Designing a minibinder against a bacterial AAA family ATPase

The target is an AAA family ATPase from the Terrabacteria group of bacteria, possibly a single domain of a longer protein. Its binding site consists of largely hydrophobic strands with flanking helices and loops.

Target sequence: MSHGESFFRIAESQFRGNGLYFLDEPEAALSPQRQLALLRKICMCVKNGAQFFIVTHSPILLGIPYAQILSFDEDGIHVTEYEDTDSYLVTSLFINRREYILKQILEDEQSYN

Starting sequence of the 70-residue binder: MKLSELIDGEIFIMIKIEDSEKNIKLLEKYIKLLKEGKIKPEILYETEDVYVYRFDKASSLEELLKKVEK

Predicted complex (target, then binder):
Amino acid sequence: MSHGESFFRIAESQFRGNGLYFLDEPEAALSPQRQLALLRKICMCVKNGAQFFIVTHSPILLGIPYAQILSFDEDGIHVTEYEDTDSYLVTSLFINRREYILKQILEDEQSYN
Amino acid sequence: MKLSELIDGEIFIMIKIEDSEKNIKLLEKYIKLLKEGKIKPEILYETEDVYVYRFDKASSLEELLKKVEK
């Protein structure tokens, strides 16, 4: 049984419509499809009274609806919009302009030699 | 302990409609208590990379922190 399969089974069986949960980088064990399934489960639990705090860099999990996103830096904790996160910006740019981004990255590697 | 790495990450909060200033203050207090070792959650899942914790005696962070301070 893979780690992702084990984690998803725990989420399905142990996440309830009440309680307080902290998840640290749950996307590390999950495919994008499993991340969407996790998102669905979290949203259902929250609607029923649960509260979740999630440390994540996943552009899928950061996109959970009605979520408040907080960014940490040297000056403290700041409210951040989903579209302003590095996770969203970098991923969106790469998906929409894959060949352009790859050329930029590979040109920088030419100075490697 | 590993949740103390929140300084370097993006975090989202799935909460009921509440004041963002209140949520920030609650989270800062939680992080401080976690760093001091004063909070011990129930571990639901833990690997080298993924950690999932639950507090089954509280339904919100505010409720949890009130209990710890008492």

All structures and changes in binding described here are computed, and none is measured by experiment. Each candidate applies a few swaps to the running best, which is initially the starting design. Swaps always name binder residues.

Candidate 1 makes the helix swaps L3→K, L27→V and Y30→L. Binder L3 and Y30 pack on target F22, and L27 lies against target F53 and F72. Predicted affinity decreases, so the starting design stays. V27 keeps its aromatic partners and adds target L70, but neither K3 nor L30 holds a steady contact. Poorer coverage of target F22 is a plausible cause.

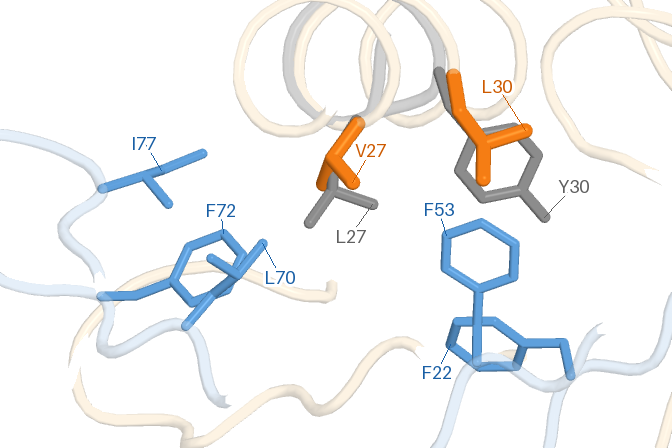
L27→V and Y30→L near target F22, F53 and F72, with old side chains gray, new ones orange and target residues blue. The close-ups each come from a single predicted structure, whose polar contacts are dashed; a bond that most other predictions lack is treated as absent in the text.

Candidate 2 combines L44→I and Y45→F in the second strand. L44 rests on target F15 and Y21, while Y45 packs on target S6, F7 and I10 and hydrogen-bonds to the backbone of target H3. The calculation disfavors the pair. F45 preserves the packing but has no hydroxyl for the hydrogen bond, and I44 trades target Y21 for I10. Either loss could be responsible.

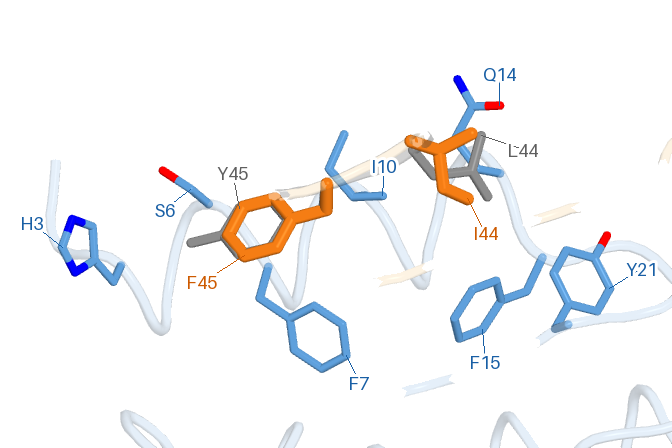
L44→I and Y45→F beside target H3, F7, I10, F15 and Y21.

Candidate 3 introduces I13→V, N23→E and Y51→E. In the first strand, I13 packs on target F53 and pairs through its backbone with target Q68. Helical N23 hydrogen-bonds to that same glutamine, and Y51, in the third strand, packs and pairs with target D24. Predicted affinity increases, and this becomes the running best.

V13 now pairs with target I54, formerly the partner of binder F12, and packs on target L62. The first strand has slipped by one residue, and because side chains alternate between a strand's faces, this changes the surface each one meets. E23 hydrogen-bonds to target Q51 and packs on target F53, while E51 keeps its backbone pairing despite the like charge of target D24. The new register may explain the gain, but no single swap can be credited.

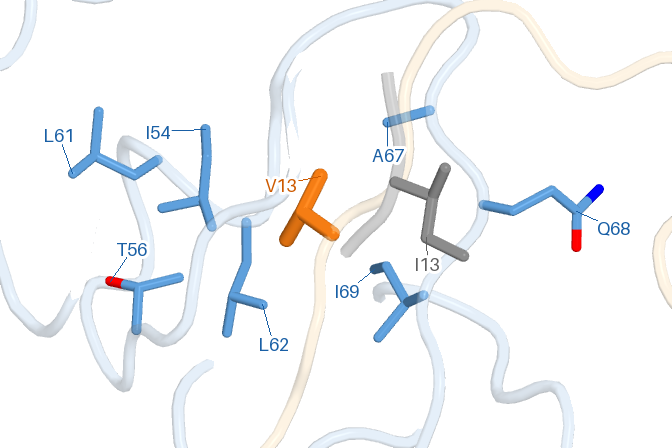
I13→V among target I54, L62 and Q68.

Candidate 4 tries I15→L and V50→T. At the end of the first strand, I15 packs on target V46, I64 and A67 and pairs with target F52. V50, in a loop, touches target E25, P26 and A28. Predicted affinity is essentially unchanged, and the running best stands. L15 only grazes the target, whereas T50 hydrogen-bonds to the backbone of target E25, so a loss and a gain may cancel.

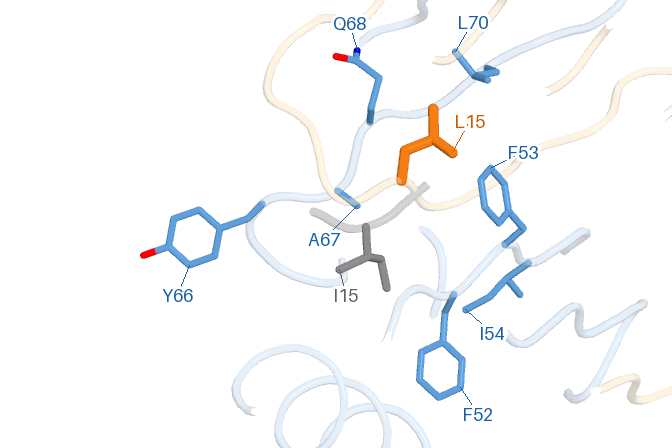
I15→L near target F52, Y66 and A67.

Candidate 5 carries V13→I and D49→G. V13 sits against target L62, and the loop residue D49 brushes target D24, E25 and A28. By the model, this design is less likely to bind. I13 keeps the pairing with target I54 and adds packing on target T56 and A67, but binder L44 loses target F15 and binder V50 loses target P26. Glycine may loosen the loop, or isoleucine may fit less comfortably despite its extra contacts.

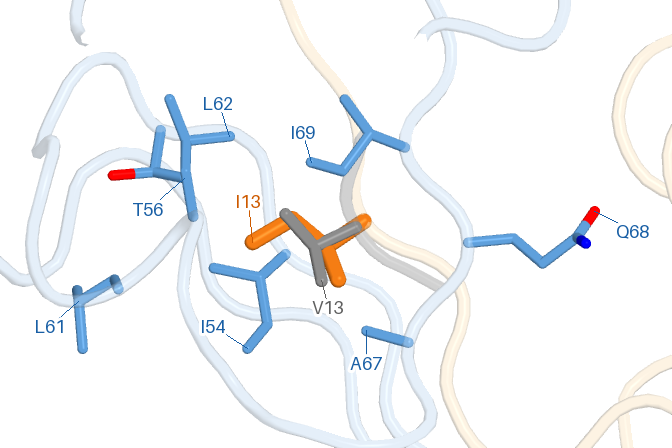
V13→I beside target I54, T56, L62 and A67.

Candidate 6 joins I15→L and V50→T with K16→R. I15 and V50 start with the contacts described above, and K16, in a loop, lightly touches target V46, A50, Q51 and Y66. The calculation shows no real preference, so nothing is carried forward. R16 hydrogen-bonds to the backbone of target G49 and A50, and T50 again bonds to target E25. However, L15 packs only on target V46, and binder S59 loses its bond to target G19, which perhaps offsets the additions.

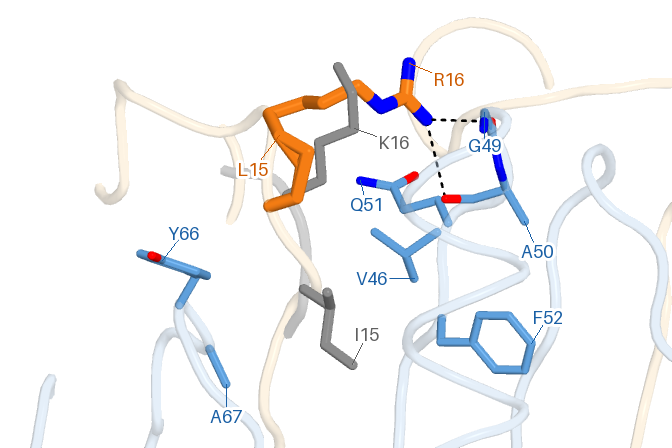
I15→L and K16→R near target V46, G49, A50 and F52.

Candidate 7 places L27→D and Y30→M in the second helix, where L27 packs on target F53 and Y30 on target F22. Predicted affinity decreases sharply, and the model cannot place the binder with confidence. Burying aspartate's charge against an aromatic ring is a likely penalty, though removal of the tyrosine may contribute.

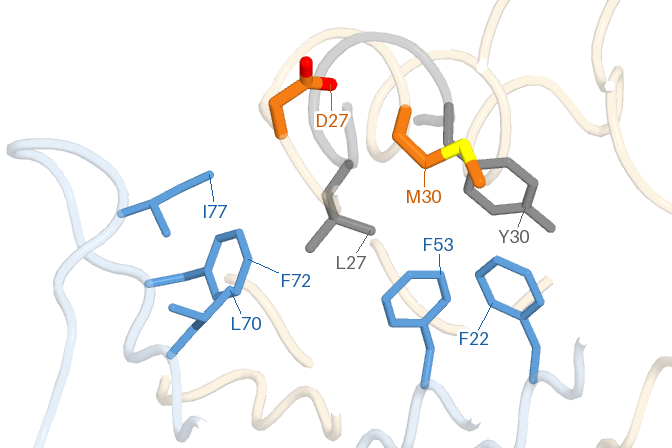
L27→D and Y30→M near target F22, F53 and F72.

Candidate 8 comprises K2→L, F12→L, Y45→L and S60→L. K2 has no lasting contact, and S60 skims target L20 and Q51. F12 packs on target F53, V55 and F72 and pairs with target L70, while Y45 meets target H3, S6, F7 and I10. The set is strongly disfavored by the calculation, and no reliable binding arrangement emerges. Removing well-packed rings from separate parts of the interface may be too costly, but the individual effects are unknown.

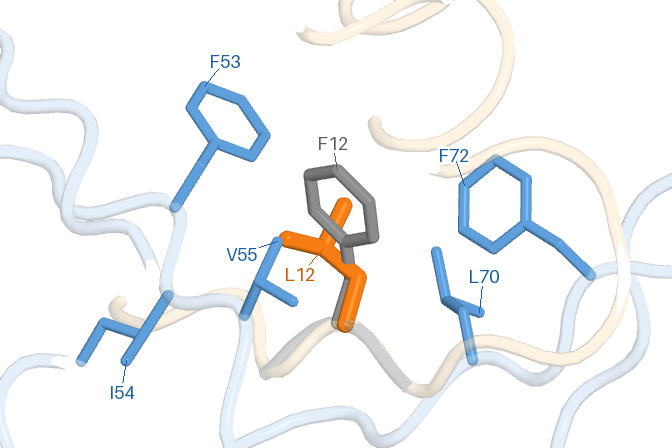
F12→L beside target F53, V55 and F72.

Candidate 9 pairs F12→N with S60→G, replacing the ring that lies on target F53, V55 and F72 and the serine near target L20 and Q51. The model rates binding as less likely. N12 loses the packing and the pairing with target L70, and only brushes target I54, Q68 and I69. G60 remains peripheral, while binder S59 loses its bond to target G19. A small polar amide probably suits this hydrophobic patch poorly.

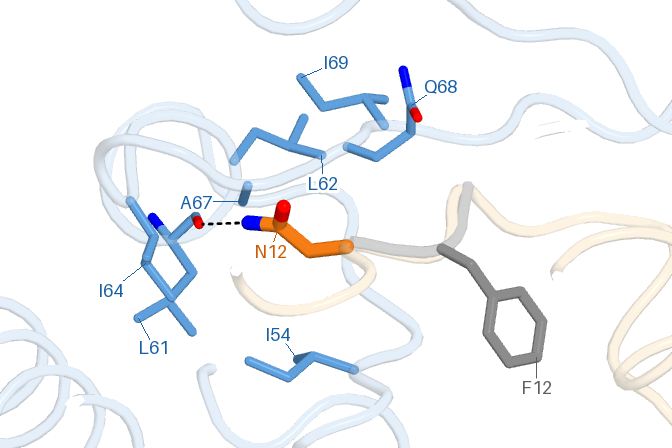
F12→N near target I54, Q68 and I69.

Candidate 10 uses F12→M and S20→V. F12 occupies the same patch, and S20, in the second helix, hydrogen-bonds to target Q68. The calculation favors this design, which becomes the running best. M12 retains target F53, F72 and the pairing with L70. V20 packs on target Q68, and binder K16 gains contacts with target G49 and Q51. Flexible, nonpolar methionine may let the strand settle better, although the valine could equally account for the gain.

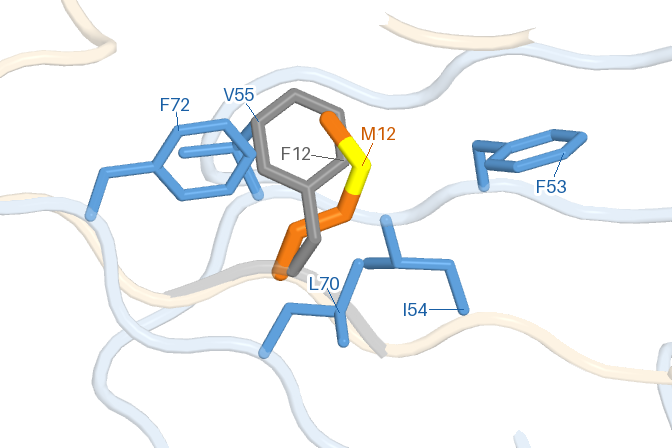
F12→M beside target F53, L70 and F72.

Candidate 11 brings together M12→W, I15→V, F55→L and L61→F. M12 packs on target F53 and F72, and I15 on target V46, F52 and I64. F55, in the third strand, covers target L20 and F22, and L61, in the third helix, touches target Q51 and F53. Predicted affinity decreases steeply.

L55 and F61 still pack on the target, but the first strand is rearranged. W12 moves toward target T56, L62 and T85, V15 shifts to target F53, and binder positions 9, 12 and 15 lose their backbone pairing. Tryptophan's bulk may dislodge the strand, with the smaller valine holding its end less well.

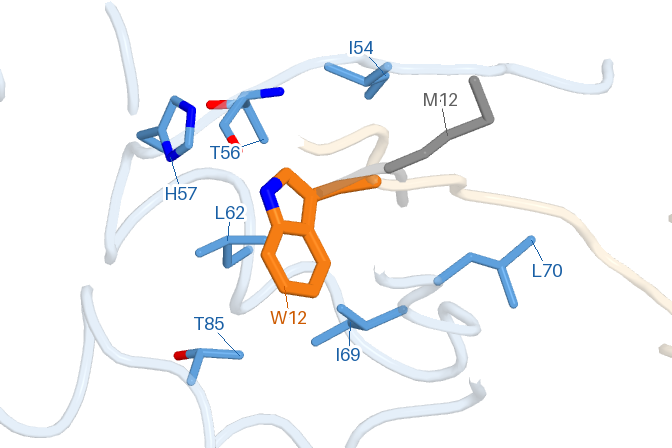
M12→W among target T56, L62, I69 and T85.

Candidate 12 makes I11→Y and I15→L. I11 contributes only backbone pairing with target T56, while I15 packs on target V46, F52 and I64. This design is more likely to bind, by the model, and takes over as the running best. Y11 keeps the pairing, spreads across target L62, I69, S71, T80 and T85, and hydrogen-bonds to the backbone of target D86. L15 adds target A67. Since I15→L brought no net gain in earlier combinations, the tyrosine is the likelier contributor, with a ring to cover the surface and a hydroxyl for its polar rim.

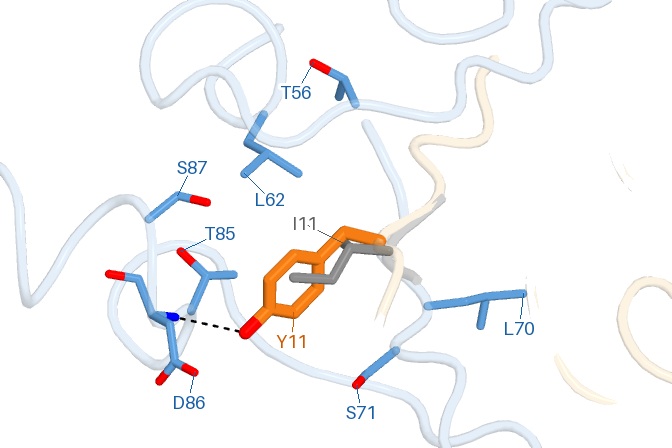
I11→Y beside target T56, L62, S71, T85 and D86.

Candidate 13 applies L3→A and L44→V. L3 now only grazes target F22, D24 and V55, whereas L44 packs on target Q14, F15 and Y21. Predicted affinity decreases. A3 makes no steady contact, and V44 keeps only target Q14. A new salt bridge between binder D56 and target R16 apparently cannot compensate for the lost aromatic partners.

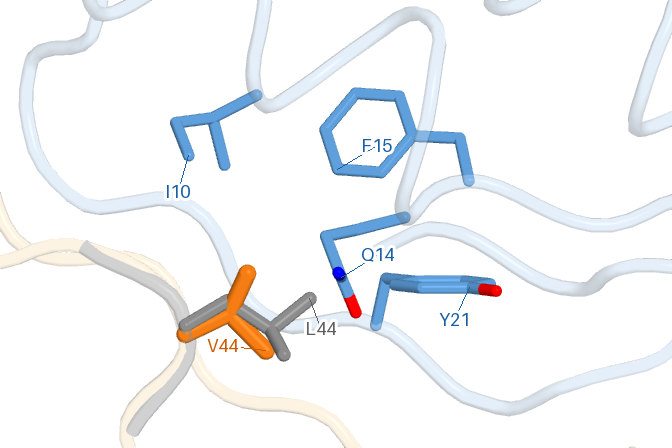
L44→V near target Q14, F15 and Y21.

Candidate 14 contains D8→E and R54→I. D8, in a loop, brushes target F72. R54, in the third strand, hydrogen-bonds to target Q14 and packs on target Y21, close to the positive charge of target R16. These swaps are disfavored by the calculation. E8 has no stable partner, I54 scarcely reaches target L20 and Y21, and binder L44 also loses target Y21. Arginine's reach and hydrogen bonding seem to outweigh any repulsion.

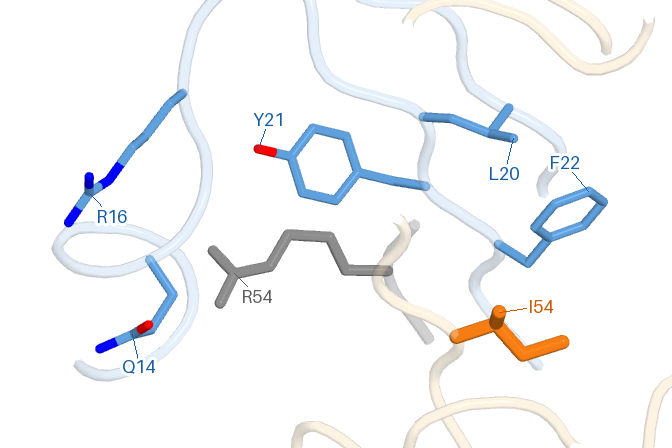
R54→I near target Q14, R16 and Y21.

Candidate 15 combines L3→I, Y53→F, F55→Y and S59→N. L3 lies loosely by target F22. Binder Y53 and F55 both pack on that ring and pair with the backbone of target F22 and L20, respectively, while S59 skims the target loop around G19. Predicted affinity increases, giving a new running best. The exchanged aromatic residues keep their contacts, I3 packs on target F22, and N59 hydrogen-bonds to the backbone of target G19. Those additions offer a reasonable explanation, though neither is tested alone.

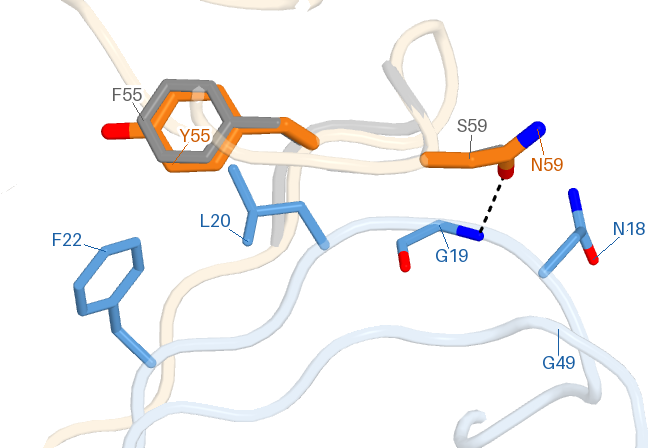
F55→Y and S59→N beside target G19, L20 and F22.

Candidate 16 tries L15→I, I24→L, L44→H and A58→L. L15 packs on target V46, F52, I64 and A67, and helical I24 on target L70 and I77. L44 meets target Q14, F15 and Y21, and A58 pairs with target L20. By the model, binding becomes less likely. I15 trades packing on target F52 for Y66, L24 loses target I77, and L58 shifts its pairing to target G19. H44 has no steady contact, and binder V52 also loses target F15, so exposure of that patch again looks costly.

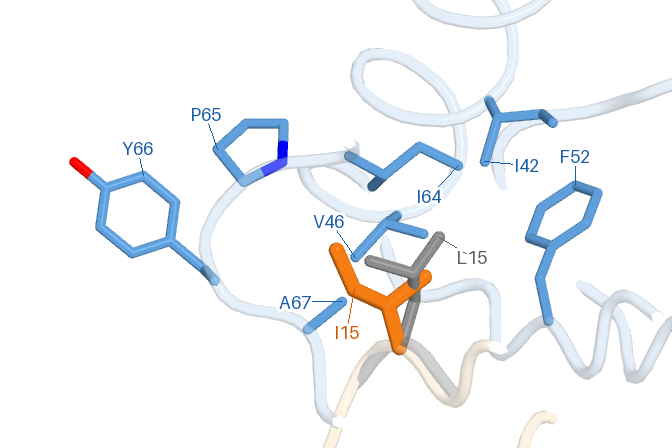
L15→I among target V46, F52, I64, Y66 and A67.

The overall best is candidate 15, which also inherits the swaps of candidates 3, 10 and 12. Its predicted affinity is far higher than that of the starting design, and its interface is modelled with confidence.

Final sequence: MKISELIDGEYMVMLKIEDVEKEIKLLEKYIKLLKEGKIKPEILYETEDVEVFRYDKANSLEELLKKVEK

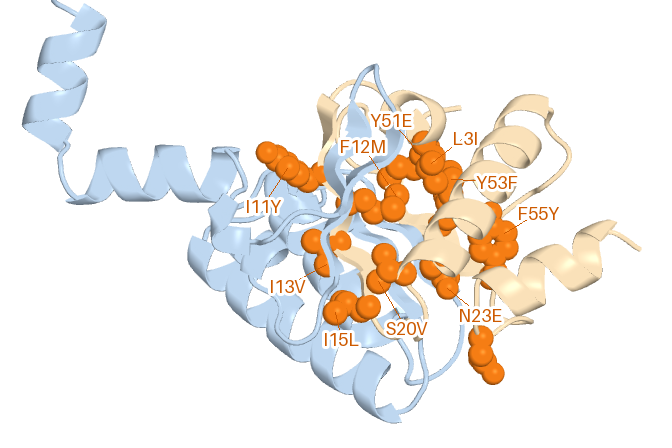
The whole final complex, with the target pale blue, the binder pale orange and side chains that differ from the start as orange spheres.

Against this target, the predictions favor backbone pairing along two binder stretches: positions 9 to 15 with the target strands around I54 and L70, and positions 51 to 55 with target L20 to D24. In the first, they favor tyrosine at 11 reaching target D86, a flexible hydrophobic residue at 12 against target F53 and F72, compact valine at 13, and leucine or isoleucine at 15. In the second, the favored designs keep aromatic rings at 53 and 55 over target F22, supported by isoleucine at 3 and tyrosine at 30. They also keep binder L44 and R54 on target Q14 and Y21, binder Y45 on target F7 and I10, and binder N59 beside target G19.

The predictions argue against a small polar or very bulky residue at binder position 12, an acidic residue at 27, and replacements at 44 or 54 that give up target Y21. Because every candidate changes several residues, these preferences are best read as trends across combinations.